# Fitting a minibinder to an ester cyclase

The site on this Chloroflexota ester cyclase posed a mixed chemical problem: exposed hydrophobic side chains lay among arginines and aspartates, and a binder had to cover the former while accommodating the latter. All structures and binding effects described here came from computational prediction, with none measured at the bench.

Target: MAPGRGRKMSKENKDIVRRFLTELQNNKNLEIINELVSDDFVGHTAEIRGTAELKKVVGDNLSAFPVATITIEAQASEDDLVFTRYTTEGVHEGVYRGVAPTMEPVSYTVDTIHHLAGGKITEGWRIVDRLDIVHQIGAVT

Starting binder: MTEEERLELLQMLKRERPIMKAIRSKLRKMGLKDDADEVSSYLKDNEDFMEENKDVKGFNKYDF

Co-folded model of the target and the binder:
Amino acid sequence: MAPGRGRKMSKENKDIVRRFLTELQNNKNLEIINELVSDDFVGHTAEIRGTAELKKVVGDNLSAFPVATITIEAQASEDDLVFTRYTTEGVHEGVYRGVAPTMEPVSYTVDTIHHLAGGKITEGWRIVDRLDIVHQIGAVT
Amino acid sequence: MTEEERLELLQMLKRERPIMKAIRSKLRKMGLKDDADEVSSYLKDNEDFMEENKDVKGFNKYDF
């Protein structure tokens, strides 16, 4: 059992992910990707490879919900993984997954897991309840 | 929702199924049981939606 070493890195890793999410989502700061994300990043949910693709995907999502904000509800870490749960609150003001803007308010939970190495995010997984979002904007009855 | 939009949603839910299962496994290993159960709820709702729409043209719910 080696309890103390992992705990110090896990707090640092949680802080890195918190900064990443809040700078991206709340401050709309795409340049934080250059600071905190590895050049060989892999995003598994959206099949993202590298930081240029990550910036494109995040930018498109920000265009769909330009005034959205997140509130981090929980974080946990184990080894090199960080779990973060956050709530997004916003308005559907742009094209979302092919659906034209509906101006409907949305509030939904996002779960993320990030892998870190050397103080950089190297992999990401993201879960959202897509059926819930689609119902909230009125695209499915 | 147009027929094309419905098909795209179905394909997205299908692609995300193994990823959601992998995340659920990671959450369980981290001791986050309630969070893993929530993912199970998403998986069930997604499966029900895909089953309700299994006859949509171009959609194959069952992989070989």

The 64-residue binder met the site with two helices. Swaps always refer to the binder, and residues numbered above 64 are the target's. Each mutant was built on and compared with the reference, the best design so far.

## Glu5Gln and Glu8Asp

In helix 1, Glu5 grazed target Gly98 and Val99, while Glu8 had no stable partner. Predicted binding was far stronger, and this mutant became the reference. Gln5 hydrogen-bonded to the Gly98 backbone and Asp8 formed a salt bridge with Arg97; either could have secured that loop.

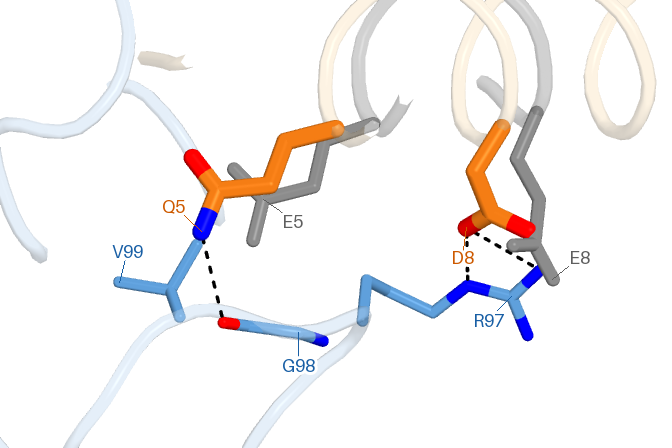
Glu5Gln and Glu8Asp near Arg97, Gly98 and Val99, with old side chains gray, new ones orange and target residues blue. Throughout, dashed lines are the polar contacts of just the one model drawn; only those that persist from model to model count as bonds in the text.

## Met12Phe and Glu38Gly

Met12 lay against target Arg97 and Arg130, and Glu38, in helix 2, paired with Arg85. The swaps undermined the modelled interaction. Phe12 kept both arginines, but Gly38 lost its salt bridge and may have loosened the helix.

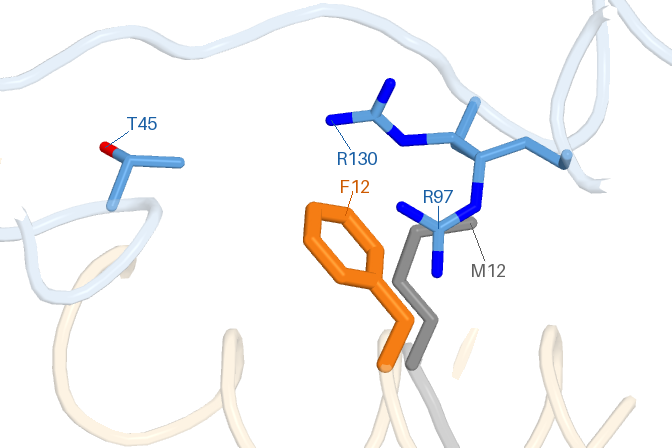
Met12Phe beside target Arg97 and Arg130.

## Leu9Tyr and Lys26Arg

Leu9 brushed the target helix around Leu131, while Lys26 rested on Ile113 and Trp125. Computed affinity fell sharply. No reliable pose emerged, so crowding by the larger tyrosine remained a guess.

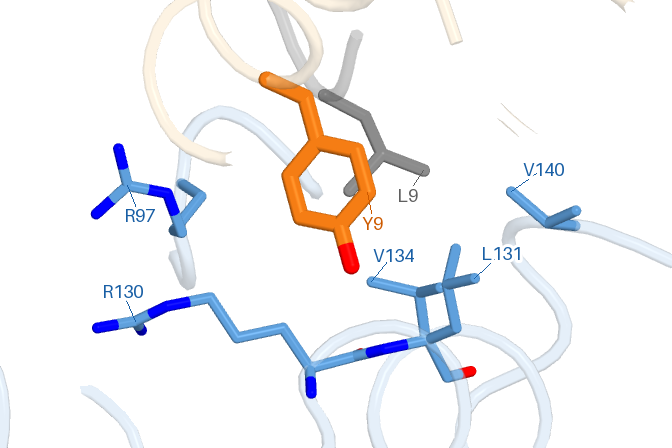
Leu9Tyr near target Arg130, Leu131 and Val134.

## Gln5Glu and Glu16Asp

Gln5 held the target's Gly98 backbone, and Glu16 paired with Arg130. The model estimated that these swaps diminished binding. Asp16 kept its salt bridge, but the Gly98 hydrogen bond and binder Asp8's bridge disappeared. Glutamate lacks glutamine's amide donor, which plausibly released the loop.

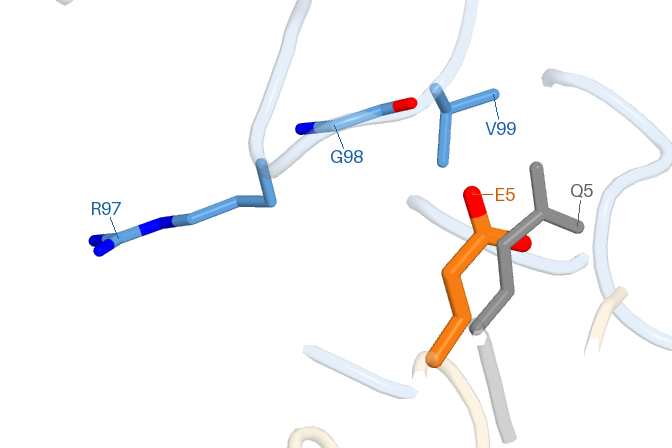
Gln5Glu beside target Arg97, Gly98 and Val99.

## Glu16Arg, Ile23Met, Asp45Glu and Phe49Leu

Glu16 bridged to target Arg130, and Ile23 sat on Ile113, Trp125 and Ile127. Phe49 covered Leu131, which Asp45 skimmed. Predicted binding was far below the reference, with no dependable pose. Repulsion between Arg16 and Arg130 was one possible cause.

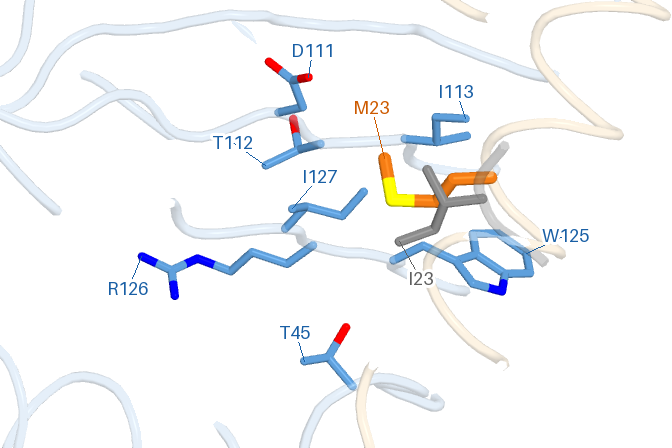
Ile23Met among target Ile113, Trp125 and Ile127.

## Leu9Met and Ile19Met

Leu9 lightly touched the target helix, and Ile19 lay on target His44 and Thr45. With two methionines, the computed interaction weakened. Met9 reached Val134 but Met19 lost Thr45, and these flexible chains may have cost more to order.

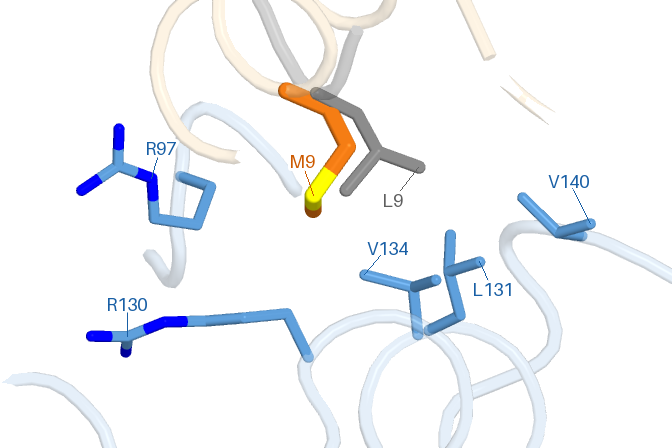
Leu9Met near target Leu131, Val134 and Val140.

## Leu9Ala, Glu16His, Met20Glu and Leu27Tyr

Along helix 1, Leu9 grazed the target helix, Glu16 paired with Arg130, Met20 covered Ile127, and Leu27 met Phe83 and Ile113. Expected affinity dropped steeply. The binder could not be placed with confidence; losing a salt bridge and putting charge against Ile127 were both plausible penalties.

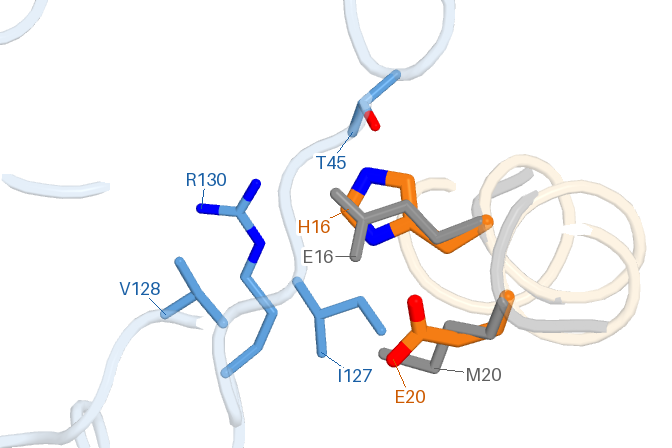
Glu16His and Met20Glu, overlaid on the earlier pose, near target Ile127 and Arg130.

## Glu38Asp and Tyr42Phe

Glu38 bridged to target Arg85 near Asp111, while Tyr42 lay over Ile127 and Asp129. The model judged that binding diminished. Both the bridge and the ring's packing survived, so the contacts did not explain the loss.

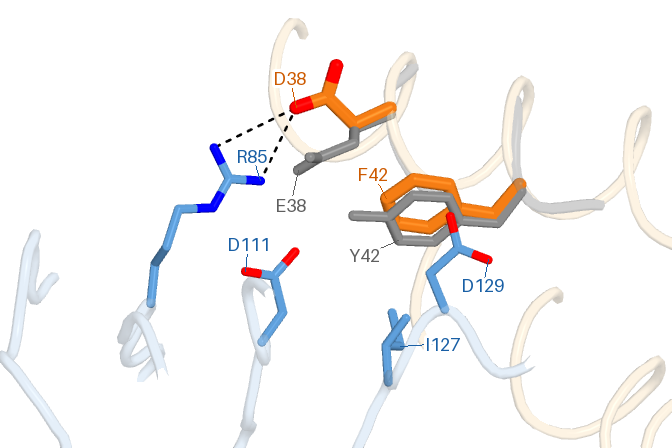
Tyr42Phe and Glu38Asp beside target Arg85, Asp111, Ile127 and Asp129.

## Glu38Gln and Asn46Met

Glu38 paired with target Arg85, and Asn46 just reached Leu131. Predicted binding came out below the reference. Neutral Gln38 gave up the salt bridge, and Met46, still scarcely touching Leu131, apparently offered nothing in return.

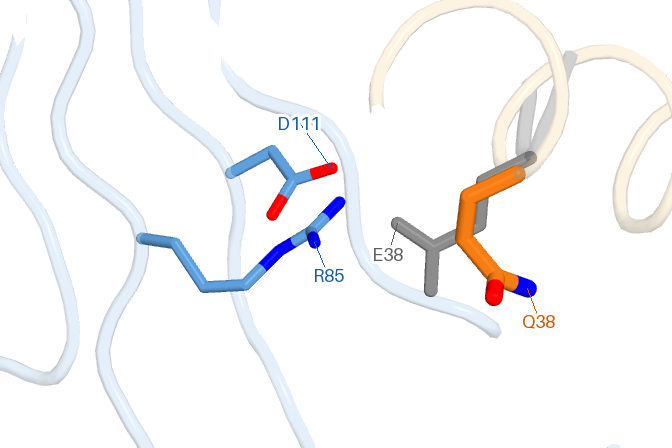
Glu38Gln near target Arg85 and Asp111.

## Glu16Asp, Leu27Arg, Met30Gln and Asp45Arg

Glu16 engaged target Arg130, Leu27 covered Phe83 and Ile113, Met30 met Ser77, Glu78 and Leu81, and Asp45 grazed Leu131. Together the swaps undermined the modelled interaction. Asp16 kept its bridge, while Arg27 and Arg45 gained bridges to Asp111 and Asp129, respectively. These probably could not repay the packing lost at binder positions 23, 26, 27 and 30.

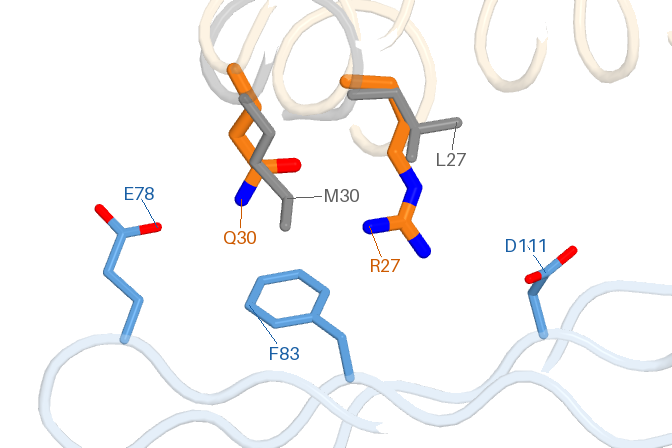
Met30Gln and Leu27Arg near target Glu78, Phe83 and Asp111, with the old binder overlaid on the new pose.

## Met12Glu and Ile19Val

Met12 rested on target Arg97 and Arg130, and Ile19 on target His44 and Thr45. Computed affinity rose, and both swaps entered the reference. Glu12 kept the packing and bridged to both arginines, a plausible gain from complementary charge. Val19 retained Thr45, and binder Leu9 settled against Arg130 and Val134.

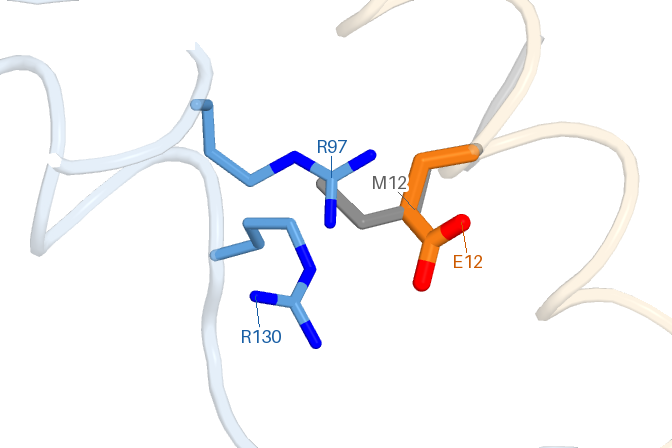
Met12Glu beside target Arg97 and Arg130.

## Val19Ile, Ile23Leu, Lys26Phe and Asp45Glu

Val19 touched target Thr45, Ile23 and Lys26 shared Ile113 and Trp125, and Asp45 sat near Asp129. The model estimated weaker binding. Ile19 added Ile127 and Glu45 still faced a like charge. Leu23 and Phe26 reached Phe83 and Leu81, respectively, but both left Trp125, perhaps the costlier change.

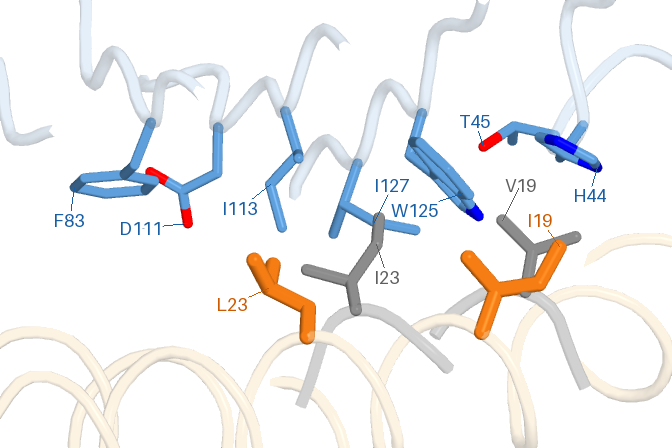
Ile23Leu and Val19Ile among target Thr45, Phe83, Trp125 and Ile127.

## Glu16Asp and Asn46Ile

Glu16 paired with target Arg130, while Asn46 skimmed Leu131. Predicted binding fell short of the reference. Both positions kept their contacts, but binder Gln5, Asp8 and Leu9 each lost some, suggesting that the shorter aspartate may have tugged helix 1 out of place.

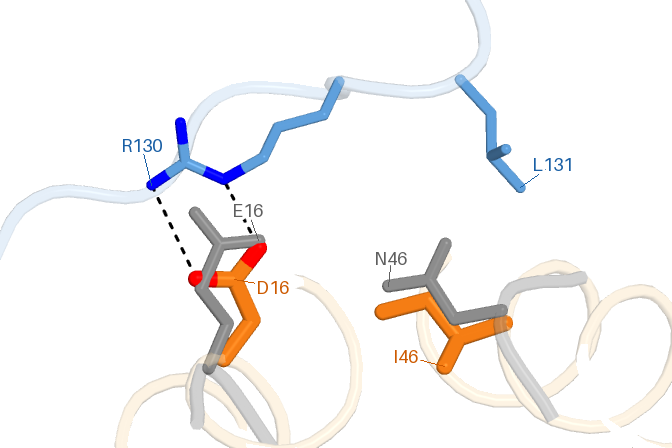
Glu16Asp and Asn46Ile near target Arg130 and Leu131.

## Glu12Leu and Met20Gly

Glu12 bridged to target Arg97 and Arg130, and Met20 covered Ile127. The modelled interaction strengthened, making this the reference. Leu12 lay against both arginines without salt bridges, and Gly20 hardly reached Ile127. Removing bulk may have let helix 1 seat differently, since binder Leu13, Glu16 and Val19 gained target Arg130, Thr45 and Trp125, respectively.

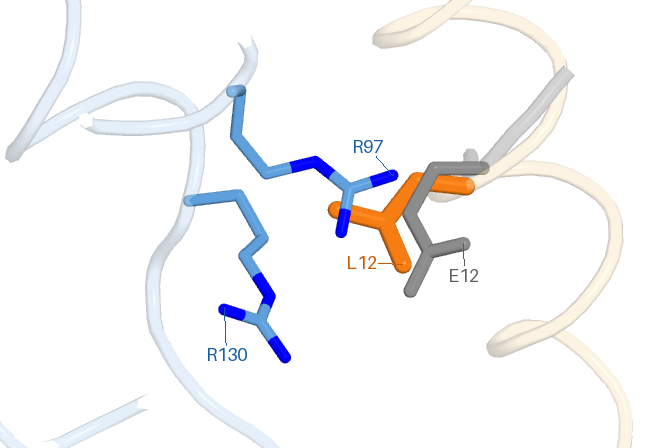
Glu12Leu beside target Arg97 and Arg130.

## Gln5Phe and Ile23Thr

Gln5 bonded to target Gly98, while Ile23 spanned Ile113, Trp125, Arg126 and Ile127. Expected affinity declined. Phe5 found Val99, Val134 and Ala139 but forfeited the hydrogen bond, and the smaller, polar Thr23 lost Trp125 and Arg126. Either loss could have mattered.

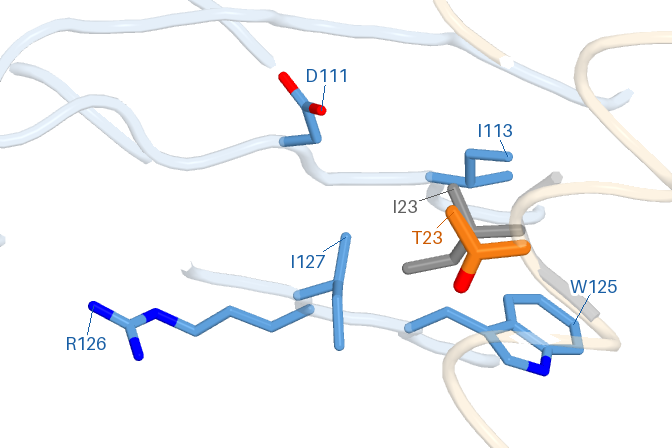
Ile23Thr among target Ile113, Trp125, Arg126 and Ile127.

## Ile23Thr and Leu27Ile

Ile23 occupied the target's strand patch around Ile113, and Leu27 extended the cover to Phe83. The model estimated a large loss of binding. The pose shifted, leaving Thr23 on Trp125 and Ile27 without a stable partner. The original pair probably helped position the helix.

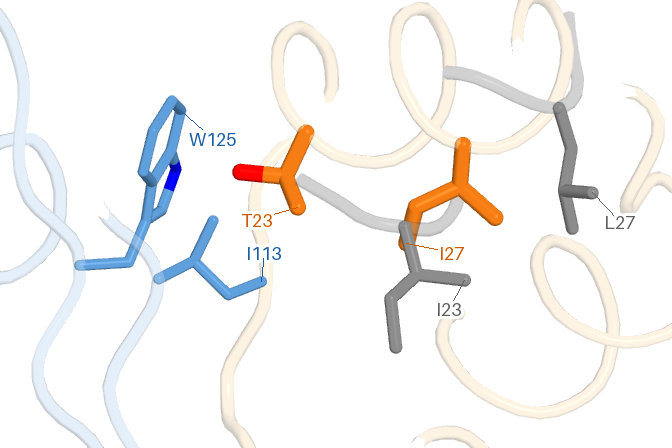
Ile23Thr and Leu27Ile near target Ile113 and Trp125, with the old binder overlaid on the new pose.

## Glu4Ala, Ser25Asp, Glu38Lys and Tyr42Gln

Glu4 and Ser25 made no lasting contact. Glu38 now leaned on target Arg85 without a salt bridge, and Tyr42 on Thr109 and Asp129. Predicted binding exceeded the reference, and all four swaps were kept. Gln42 hydrogen-bonded to the Val128 backbone, possibly outweighing the like charge of Lys38 against Arg85. Ala4 and Asp25 stayed off the interface, though indirect effects were possible.

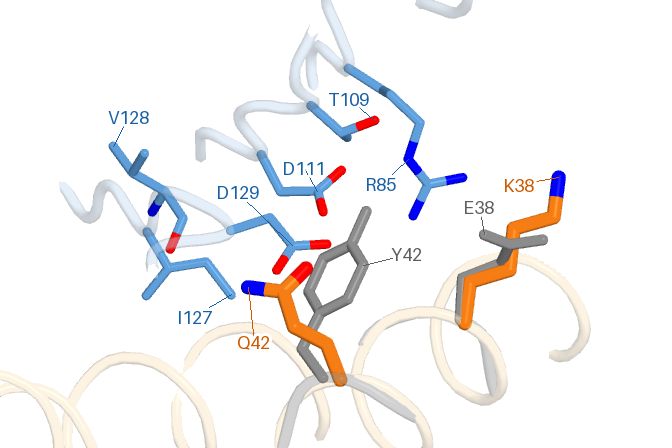
Tyr42Gln and Glu38Lys near target Arg85, Val128 and Asp129.

## Leu12Ile, Leu32Gly, Lys38Tyr and Phe49Leu

Leu12 touched target Arg97 and Arg130, loop residue Leu32 covered Ala76 and Phe83, Lys38 met Arg85, and Phe49 lay on Leu131 and Val140. The computed interaction weakened. Tyr38 gained a hydrogen bond to Asp129, but the other three positions shed packing, which likely cost more.

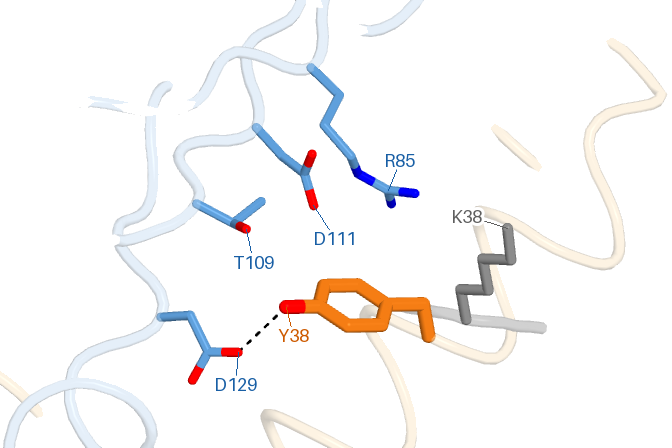
Lys38Tyr near target Arg85 and Asp129.

## Gln5Asn and Leu12Phe

Gln5 held the target's Gly98 backbone, and Leu12 lay on Arg97 and Arg130. Predicted affinity moved downward. Phe12 kept both arginines, whereas Asn5 lost the hydrogen bond, probably because its amide sat one methylene short.

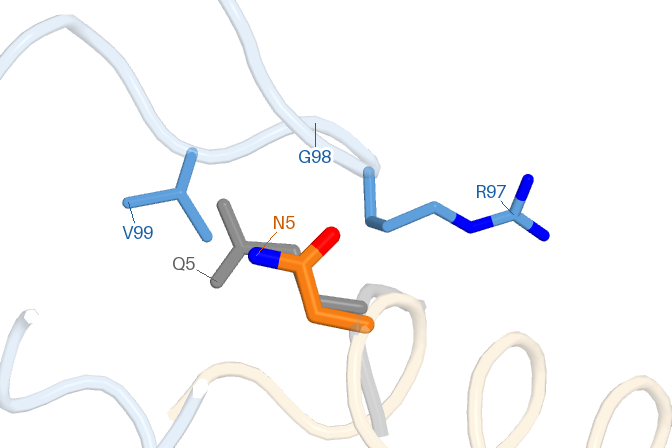
Gln5Asn beside target Arg97, Gly98 and Val99.

## The final design

The best design, predicted to bind far better than the start, carried Glu4Ala, Glu5Gln, Glu8Asp, Met12Leu, Ile19Val, Met20Gly, Ser25Asp, Glu38Lys and Tyr42Gln.

Final binder: MTEAQRLDLLQLLKRERPVGKAIRDKLRKMGLKDDADKVSSQLKDNEDFMEENKDVKGFNKYDF

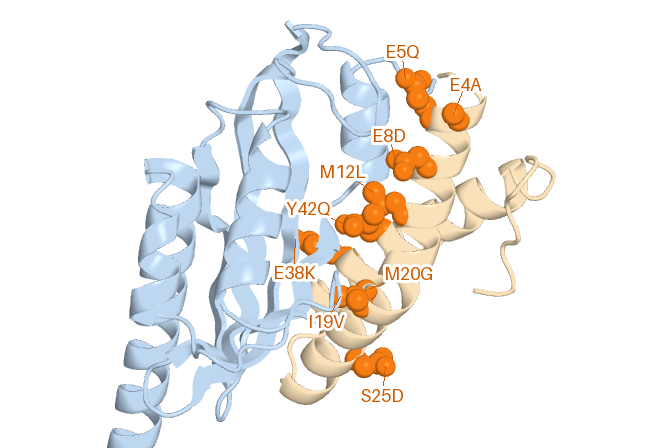
The final complex, with the target pale blue, the binder pale orange and side chains that differ from the start as orange spheres.

## What this target wants

No swap was tested alone, so each preference is an inference. The predictions favored a hydrophobic center, with binder Ile23, Leu27 and Leu32, assisted by Val19 and Lys26, covering target Phe83, Ile113, Trp125 and Ile127. Binder Leu9, Leu13 and Phe49 covered the target helix.

Around that center, they favored polar groups with suitable reach: glutamines at 5 and 42 for the backbones of target Gly98 and Val128, and binder Asp8, Glu16 and Asp35 for Arg97, Arg130 and Arg85. Charge pairing was not needed everywhere, since the best design had leucine at 12, alongside glycine at 20, and tolerated lysine at 38.

The predictions disfavored mutants that replaced Gln5, shortened Glu16 or removed its negative charge, or disturbed Leu9, Ile23 or Leu27. Above all, added salt bridges or hydrogen bonds did not rescue mutants that gave up hydrophobic cover of the target's strands.